Mutating a nanobody against a DUF4332 domain-containing protein

The target was a DUF4332 domain-containing protein from an unclassified Chloroflexota bacterium, possibly just one domain of it. The binder was a 124-residue nanobody.

Target sequence: MEIVLELVKLSDLARLPGVMGIRARLYYAAGIDSVEKMAGSEPQALLRLTADFVGWTGFEGIPPLPKEVSSTIANARKLPKVVEW

Starting nanobody: QVQLQESGGGLVQAGGSLRLSCAASEHIPGLVILGWFRQAPGKEREFVAAINWSGGSTYYADSVKGRFTISRDNAKRTQYLQMSSLKPEDTAVYYCAAYSVDLVTRNAEPSIYWGQGTQVTVSS

The predicted pose of the binder on its target:
């Protein structure tokens, strides 16, 4: 049940350009588990959260870069809302 | 004023188990991540485990994967660390932590809350 919900949320995030695989898992783990939450995020706060999460946990890869974060938020704001499964 | 309180530490033989608890004294606005760190004498504090507050996804340091399990009970404002197959190398003071941030406010600074620590001693 939790696994199915996780897959749905990761799939929602993956609609965003450049957010697949490791990146989707990073955002999901940091608590950004929907396009709607991404769209509502302040870029500097999200940048800090992801950097701190990677620093705390040693999560795979490097934290998202400032331009990557701001672009991802902007793209999320352009997507229409989707009814959750 | 938010306070985190650990419990459940103690002395245990190698191969044994312990369950640590950490309760928050009040609701933490913007809570995102709960976690555990540990510090052995003469060493730097190191990450042990984390759990996302909302979604419940978990992350572990390589040294504890498969032996430790983090969980939380949001209604009780409590997180847990189940430790199994304990080794002398796990001997440390264990600290719980909570990370909060307001993701919608411009220039919001995160807050990290720490517990006082609980001693875990694993004898050979």
């Amino acid at each position: 049940m939790e696994i199915v919900l996780e897959l749905v949320k990761l799939s929602d995030l993956a609609r965003l350009p450049g957010v697949m695989g490791i990146r989707a898992r990073l955002y999901y783990a940091a608590g950004i588990d929907s396009v709607e939450k991404m769209a509502g995020s302040e870029p500097q706060a999200l940048l800090r959260l992801t950097a701190d999460f990677v620093g705390w946990t040693g999560f795979e890869g490097i934290p998202p870069l400032p331009k990557e974060v701001s672009s991802t938020i902007a793209n999320a704001r352009k997507l229409p809302k989707v009814v959750e499964w | 004023q938010v306070q985190l309180q650990e419990s459940g530490g103690g002395l245990v033989q190698a191969g044994g188990s312990l369950r640590l608890s950490c309760a928050a004294s009040e609701h933490i606005p913007g809570l995102v991540i709960l976690g555990w760190f540990r510090q052995a004498p003469g060493k730097e504090r190191e990450f042990v485990a984390a759990i996302n507050w909302s979604g419940g996804s978990t992350y572990y340091a390589d040294s504890v994967k498969g032996r430790f399990t983090i969980s939380r009970d949001n209604a009780k404002r409590t997180q847990y660390l189940q430790m199994s197959s304990l080794k002398p190398e796990d001997t440390a003071v264990y600290y719980c932590a909570a990370y909060s941030v307001d993701l919608v406010t411009r220039n919001a600074e995160p807050s990290i809350y720490w517990g006082q620590g609980t001693q875990v001693t694993v004898s050979s």

Residues are numbered sequentially along each chain, without an antibody scheme. The site on the target was mostly helical, with an aromatic patch formed by Phe53, Trp56 and Phe59. Next to it, Ala45 and Leu49 lay among the charged Glu42, Arg48 and Asp52, while the stretch from Tyr28 to Lys37 offered accessible backbone. The nanobody's CDR3 ran from target Glu42 to Trp56, and its CDR2 reached target Tyr28 and Ala29. Its Ile33 and framework residues Phe37 and Phe47 gathered around target Trp56.

All structures and binding outcomes here were computed, not measured. Each mutant was made from the running best, initially the starting nanobody, and its mutations were carried forward only where stated.

1. Binder Asn52 to Phe in CDR2 was combined with Pro110 to Asp in CDR3. The asparagine had hydrogen-bonded to the backbone of target Ala29, and the proline had rested against target Arg48. In terms of predicted binding, the pair was a step backward from the running best. The mutant could not be placed on the target with confidence, so there were no contacts to show which mutation was responsible.

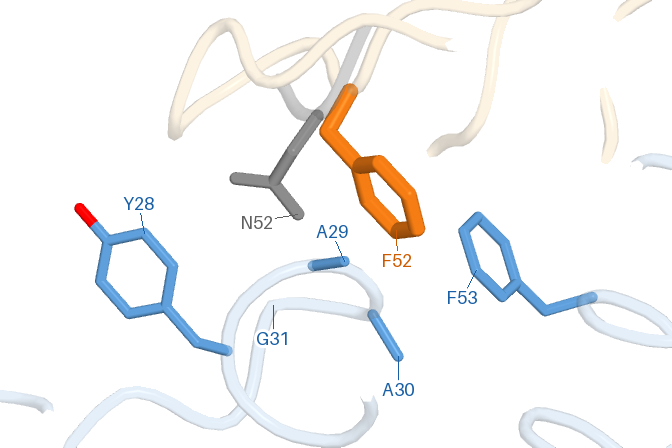
Binder Asn52 to Phe, with the old side chain in gray, the new one in orange, and target residues including Tyr28, Ala29 and Phe53 in blue. In every panel, a dashed line is a polar contact in that particular model; some don't hold up in repeat predictions, and the text doesn't count them.

2. Binder Tyr59 to Glu in CDR2 came with Leu103 to Val in CDR3. The tyrosine had lain against target Ala29, Phe53 and Phe59. The leucine had touched target Ala45 and Leu49, its backbone hydrogen-bonded to that of target Glu42. The modelled complex was likely looser than with the running best. No reliable binding geometry emerged. A carboxylate beside aromatic rings and a shortened aliphatic side chain could each have cost packing.

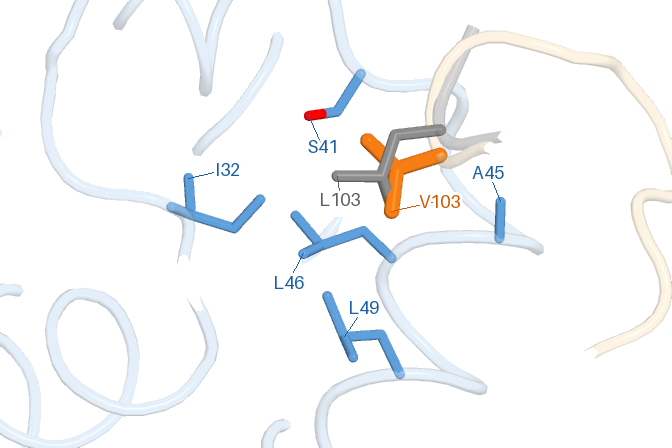
Binder Leu103 to Val, with target Ile32, Ser41, Ala45, Leu46 and Leu49.

3. Binder Arg106 to Pro changed a CDR3 residue that had leaned on target Glu42. The mutant was expected to bind about as well as the running best. Proline kept the contact, which suggested that a positive charge was not needed here, despite the acidic neighbor.

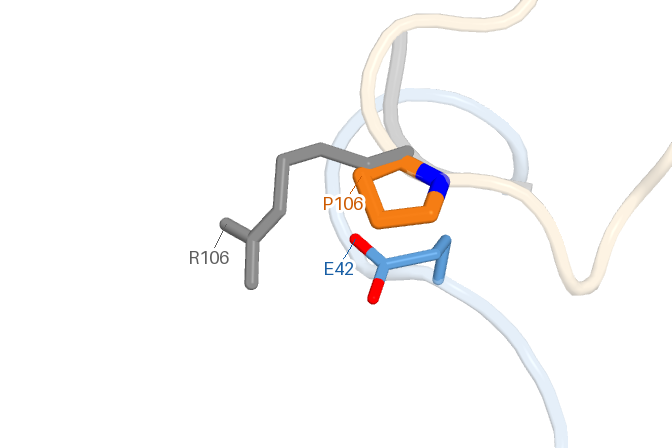
Binder Arg106 to Pro beside target Glu42.

4. Binder Gly55 to Thr in CDR2 was paired with Thr105 to Val in CDR3. The old residues had only grazed target Tyr28 and Glu42, respectively. This variant was predicted to bind more favorably than the running best, and both mutations were kept. Thr55 now packed against target Asp33, Val105 brushed target Glu42 and Ala45, and binder Asn52 gained a hydrogen bond to the backbone of target Ala30. Giving position 55 a side chain plausibly extended the interface, although neither mutation was tested alone.

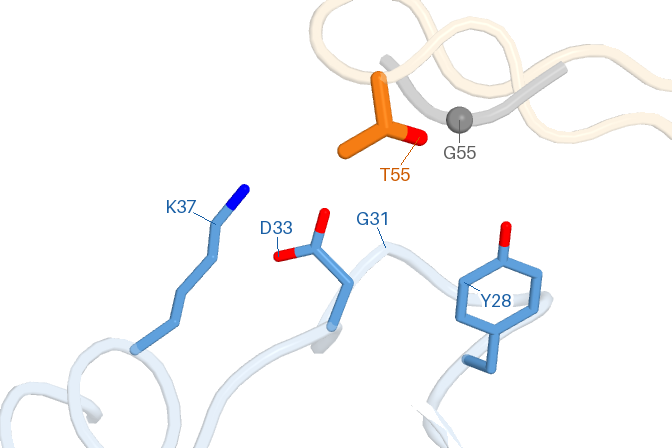
Binder Gly55 to Thr, with target Tyr28, Gly31, Asp33 and Lys37.

5. Binder Tyr59 to Trp was joined by Ile112 to Trp in CDR3. The tyrosine had been touching target Phe53, Thr57 and Phe59, while the isoleucine just reached target Trp56. For computed binding, this was a setback relative to the running best. Trp59 kept the same partners and Trp112 settled against target Trp56, but binder Asn52 lost its contact with target Gly31, as did binder Ala97 with target Trp56. The bulky indoles may have pushed neighboring parts of the interface apart.

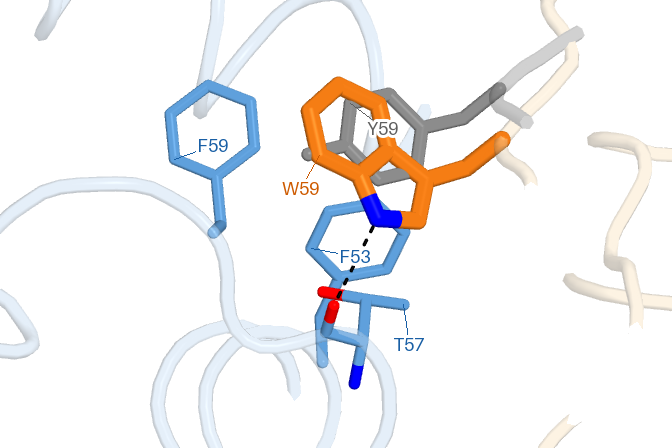
Binder Tyr59 to Trp, with target Phe53, Thr57 and Phe59.

6. Binder Asn52 to Thr was combined with Val101 to Ile in CDR3. The asparagine had bonded to the backbone of target Ala30 and touched Gly31, and the valine had scarcely reached target Ala45. The predicted complex was likely tighter than with the running best, so both mutations were carried forward. Thr52 packed against target Ala29 and hydrogen-bonded to its backbone, and Ile101 lay on target Ala45 and Arg48. Binder Thr55 picked up target Tyr28, while binder Ala97 left target Trp56. A closer fit at either mutated position could explain the gain.

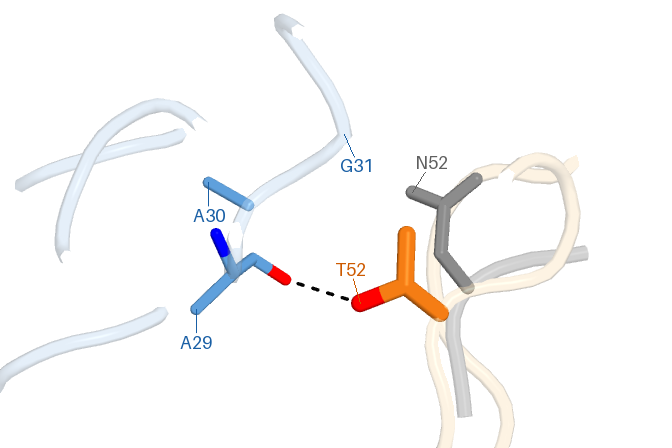
Binder Asn52 to Thr near target Ala29, Ala30 and Gly31.

7. Binder Tyr99 to Phe removed the hydroxyl from a CDR3 residue that had contacted target Leu49, Asp52 and Trp56 and hydrogen-bonded to that aspartate. The mutant was expected to bind far less avidly than the running best. Its position on the target was uncertain, but so large an effect from one hydroxyl pointed to the hydrogen bond as an anchor.

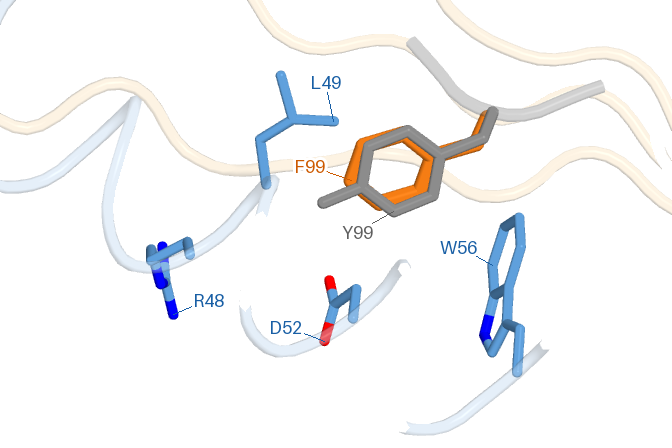
Binder Tyr99 to Phe, with target Arg48, Leu49, Asp52 and Trp56.

8. Binder Leu103 to Tyr came with Glu109 to Trp, both in CDR3. The leucine had held target Ala45, Leu49 and the Glu42 backbone, and the glutamate had formed a salt bridge with target Arg48. In simulations, the variant was predicted to bind far less favorably than the running best. The nanobody shifted, putting Tyr103 on target Ile32 and Trp109 on target Gln44 and Ala45. Some new packing appeared elsewhere, but the backbone bond and salt bridge were gone, as was the hydrogen bond from binder Thr52 to target Ala29. The large rings probably did not fit the original arrangement.

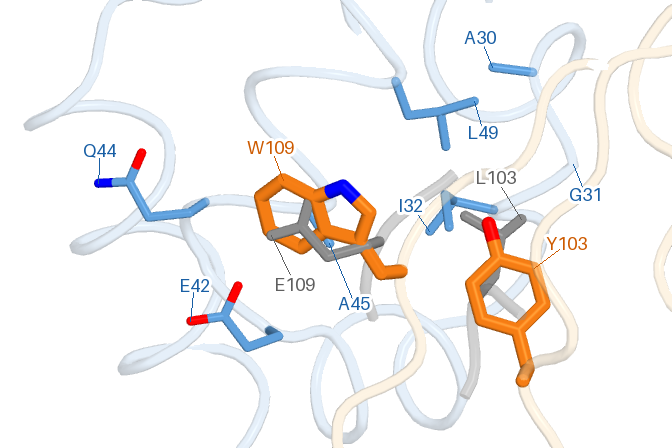
Binder Leu103 to Tyr and Glu109 to Trp, with the old binder laid onto the new pose, near target Ile32, Glu42, Gln44, Ala45 and Leu49.

9. Binder Val104 to Gly removed a CDR3 side chain that had only skimmed target Gly40 and Glu42. In predicted binding, it was neither a gain nor a loss against the running best. Glycine stayed just as marginal, and binder Leu103 added a contact with target Ser41. The valine apparently contributed little.

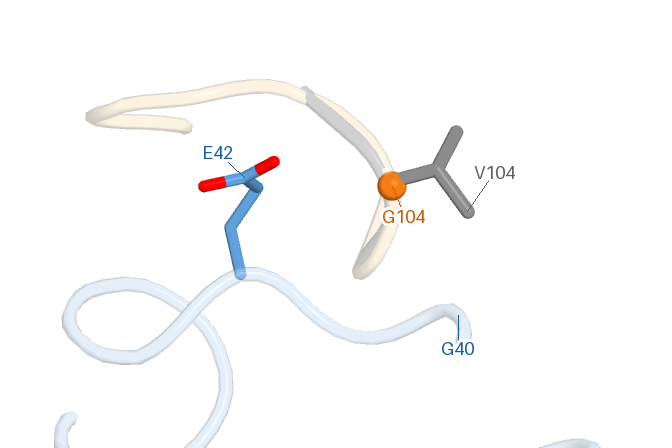
Binder Val104 to Gly beside target Gly40 and Glu42.

10. Binder Pro110 to Trp enlarged a residue that had rested on target Arg48. The computed complex was likely looser than with the running best. Tryptophan still touched that arginine, but the arginine's salt bridge to binder Glu109 disappeared. The added bulk, or the loss of proline's rigidity, may have disturbed the neighboring charge pair.

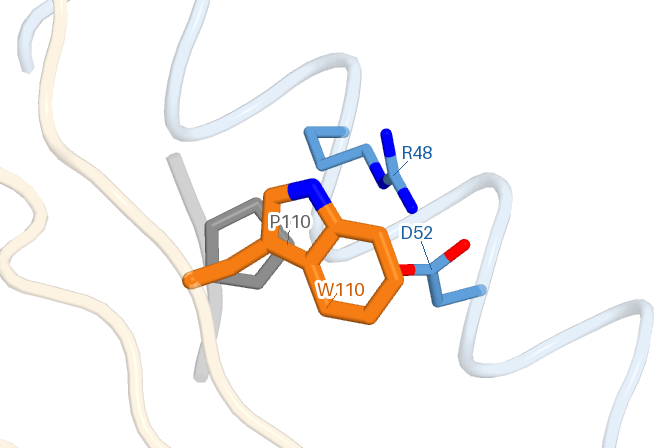
Binder Pro110 to Trp, with target Arg48 and Asp52.

11. Binder Leu103 to Ile was paired with Val104 to Ser. The leucine had engaged target Glu42, Ala45 and Leu49, with the valine at the fringe of target Gly40 and Glu42. The mutant was expected to bind much as the running best did. Ile103 kept those contacts, including the backbone bond, and added target Ile32, Ser41 and Leu46, while Ser104 remained peripheral. Binder Ala97 and Ile101 also gained packing, but binder Thr52 lost its hydrogen bond to target Ala29. The gains and the loss may have cancelled.

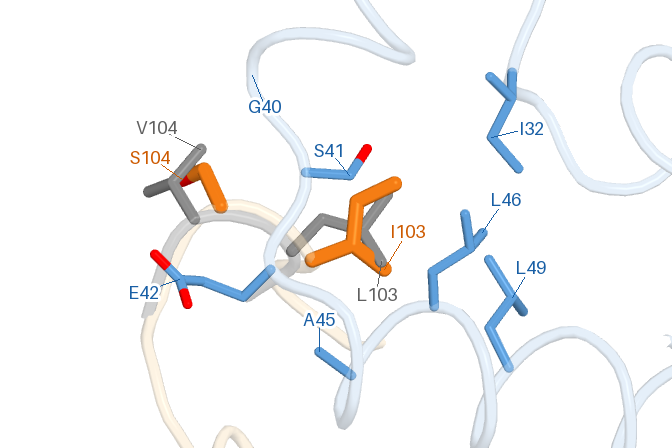
Binder Leu103 to Ile and Val104 to Ser, with target residues including Ile32, Glu42, Ala45, Leu46 and Leu49.

12. Binder Tyr99 to Arg replaced the ring that had sat among target Leu49, Asp52 and Trp56, hydrogen-bonded to the aspartate. The variant was computed to bind much less favorably than the running best. No dependable model of the complex resulted. Arginine can pair with aspartate, but its flexible chain presumably could not stand in for a rigid ring tipped with a hydroxyl.

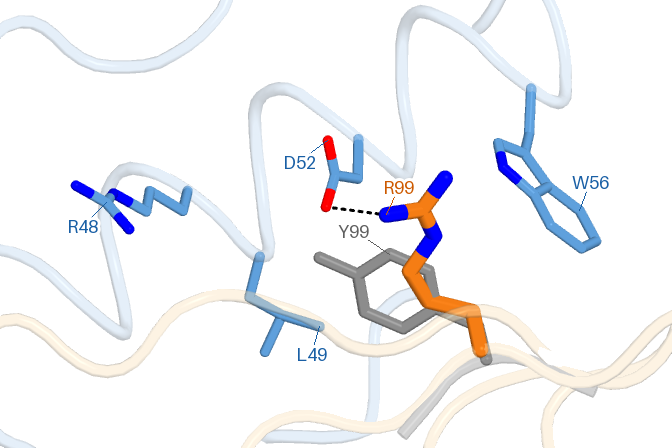
Binder Tyr99 to Arg, with target Arg48, Leu49, Asp52 and Trp56.

13. Binder Ile101 to Tyr was combined with Arg106 to Tyr. The isoleucine had lain on target Ala45 and Arg48, and the arginine on target Glu42. In terms of modelled binding, this was a large step backward from the running best. Both tyrosines kept those partners, Tyr101 added target Leu49, and binder Thr52 lost its hydrogen bond to target Ala29. That bond had also gone in mutant 11 without net harm, so the contacts did not explain the size of the drop.

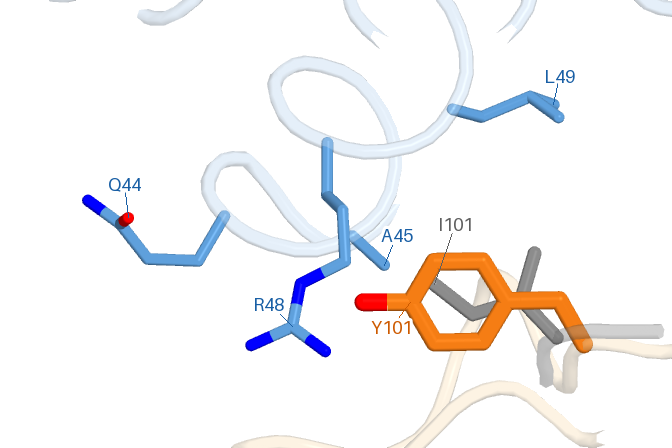
Binder Ile101 to Tyr, with target Gln44, Ala45, Arg48 and Leu49.

14. Binder Ser54 to Asp in CDR2 came with Val104 to Arg. The serine had made glancing contact with target Gly31 and Lys37, and the valine with target Gly40 and Glu42. The predicted complex was likely about as tight as with the running best. Asp54 formed a salt bridge with target Lys37, while Arg104 stayed at the margin. At the rim of an interface, such a bridge may only repay the cost of displacing water.

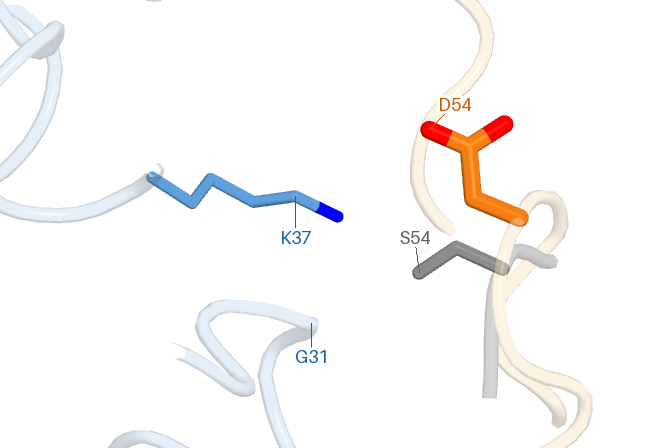
Binder Ser54 to Asp near target Gly31 and Lys37.

15. Binder Leu31 to Asn changed a CDR1 residue that had made no consistent contact with the target. The mutant was expected to bind more avidly than the running best, and took its place. Asn31 hydrogen-bonded to target Lys37 and to the backbone of target Ala30. Binder Ile101 gained target Leu49, while binder Val32 and Ile112 let go of target Leu49 and Trp56, respectively. The new hydrogen bonds, from a previously idle position, were the likeliest source of the gain.

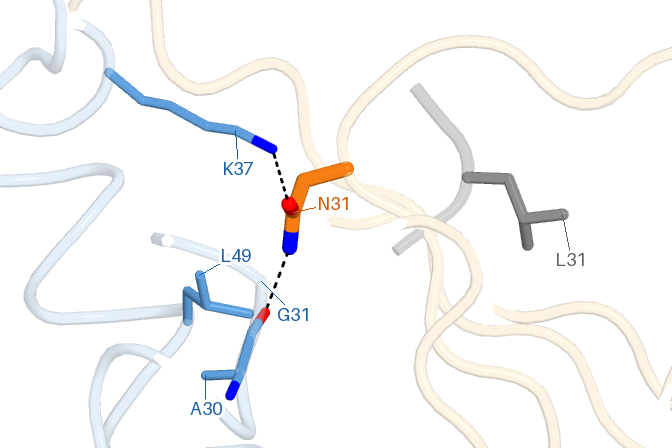
Binder Leu31 to Asn, with the old binder laid onto the new pose, near target Ala30, Gly31, Lys37 and Leu49.

16. Binder Tyr99 to Ile put an aliphatic side chain where tyrosine had packed against target Asp52 and Trp56 and hydrogen-bonded to the former. In simulations, the variant was predicted to bind less favorably than the running best. Isoleucine touched both residues but offered no hydrogen bond, again suggesting that packing alone was not enough here.

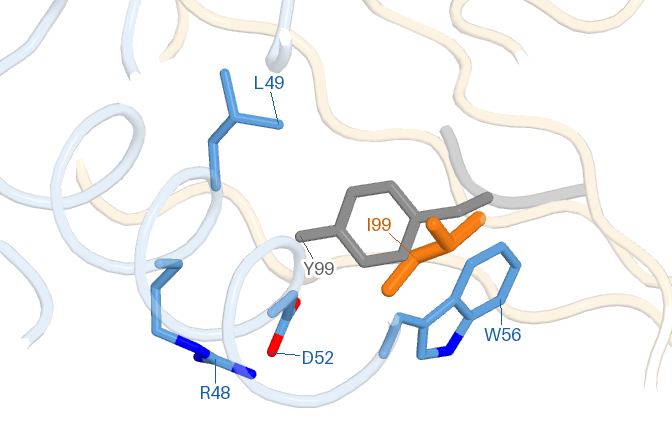
Binder Tyr99 to Ile, with target Arg48, Leu49, Asp52 and Trp56.

17. Binder Tyr99 to Arg was paired with Arg106 to Leu. The tyrosine had bonded to target Asp52 and lain against it and target Trp56, and Arg106 had touched target Glu42. In predicted binding, the pair fell behind the running best. Arg99 kept both packing partners and formed a salt bridge with target Asp52, and Leu106 still met target Glu42. Even a charge pair seemed not to replace the tyrosine, though the second mutation may have contributed.

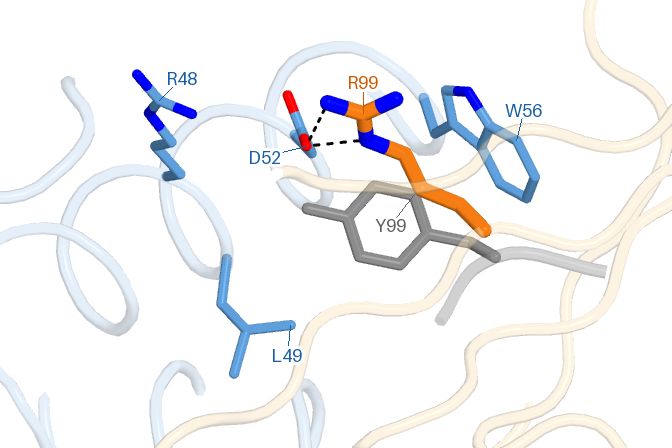
Binder Tyr99 to Arg among target Arg48, Leu49, Asp52 and Trp56.

The overall best was mutant 15, carrying Leu31 to Asn, Asn52 to Thr, Gly55 to Thr, Val101 to Ile and Thr105 to Val. It was predicted to bind far better than the starting nanobody, with moderate confidence in the modelled interface.

Final nanobody: QVQLQESGGGLVQAGGSLRLSCAASEHIPGNVILGWFRQAPGKEREFVAAITWSTGSTYYADSVKGRFTISRDNAKRTQYLQMSSLKPEDTAVYYCAAYSIDLVVRNAEPSIYWGQGTQVTVSS

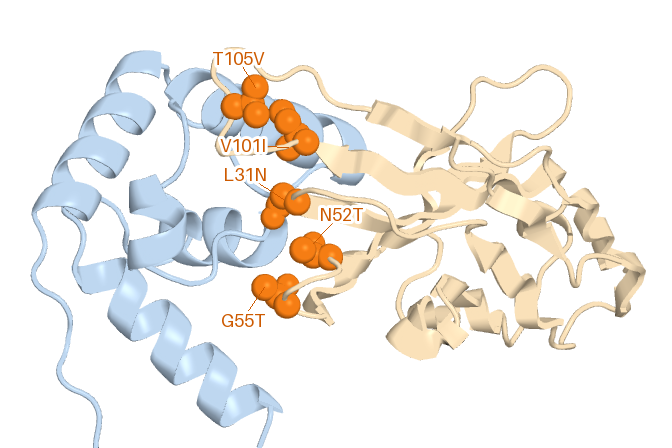
The whole final complex, with the target in pale blue, the binder in pale orange and the side chains that differ from the start as orange spheres.

At the center of the site, the predictions favored tyrosine at binder position 99, packed against target Trp56 and hydrogen-bonded to target Asp52. Phe, Ile and Arg all fell short. Binder Ile33, Phe37, Phe47, Tyr59 and Ala97 covered the aromatic patch, though only Tyr59 among them was varied. Over target Ala45 and Leu49, the predictions favored medium-sized aliphatic side chains, Ile at binder position 101 and Leu or Ile at 103. The best design also retained the backbone bond from binder Leu103 to target Glu42, and binder Glu109 and Pro110 against target Arg48. From target Tyr28 to Lys37, the preference was for small polar residues, binder Asn31, Thr52 and Thr55, of which only Asn31 was tested alone.

Binder positions 54, 104 and 106 tolerated some changes without predicted benefit. The changes to avoid were replacing binder Tyr99 and adding bulk, since every mutant that introduced a new aromatic side chain was predicted to bind worse, even when it gained contacts.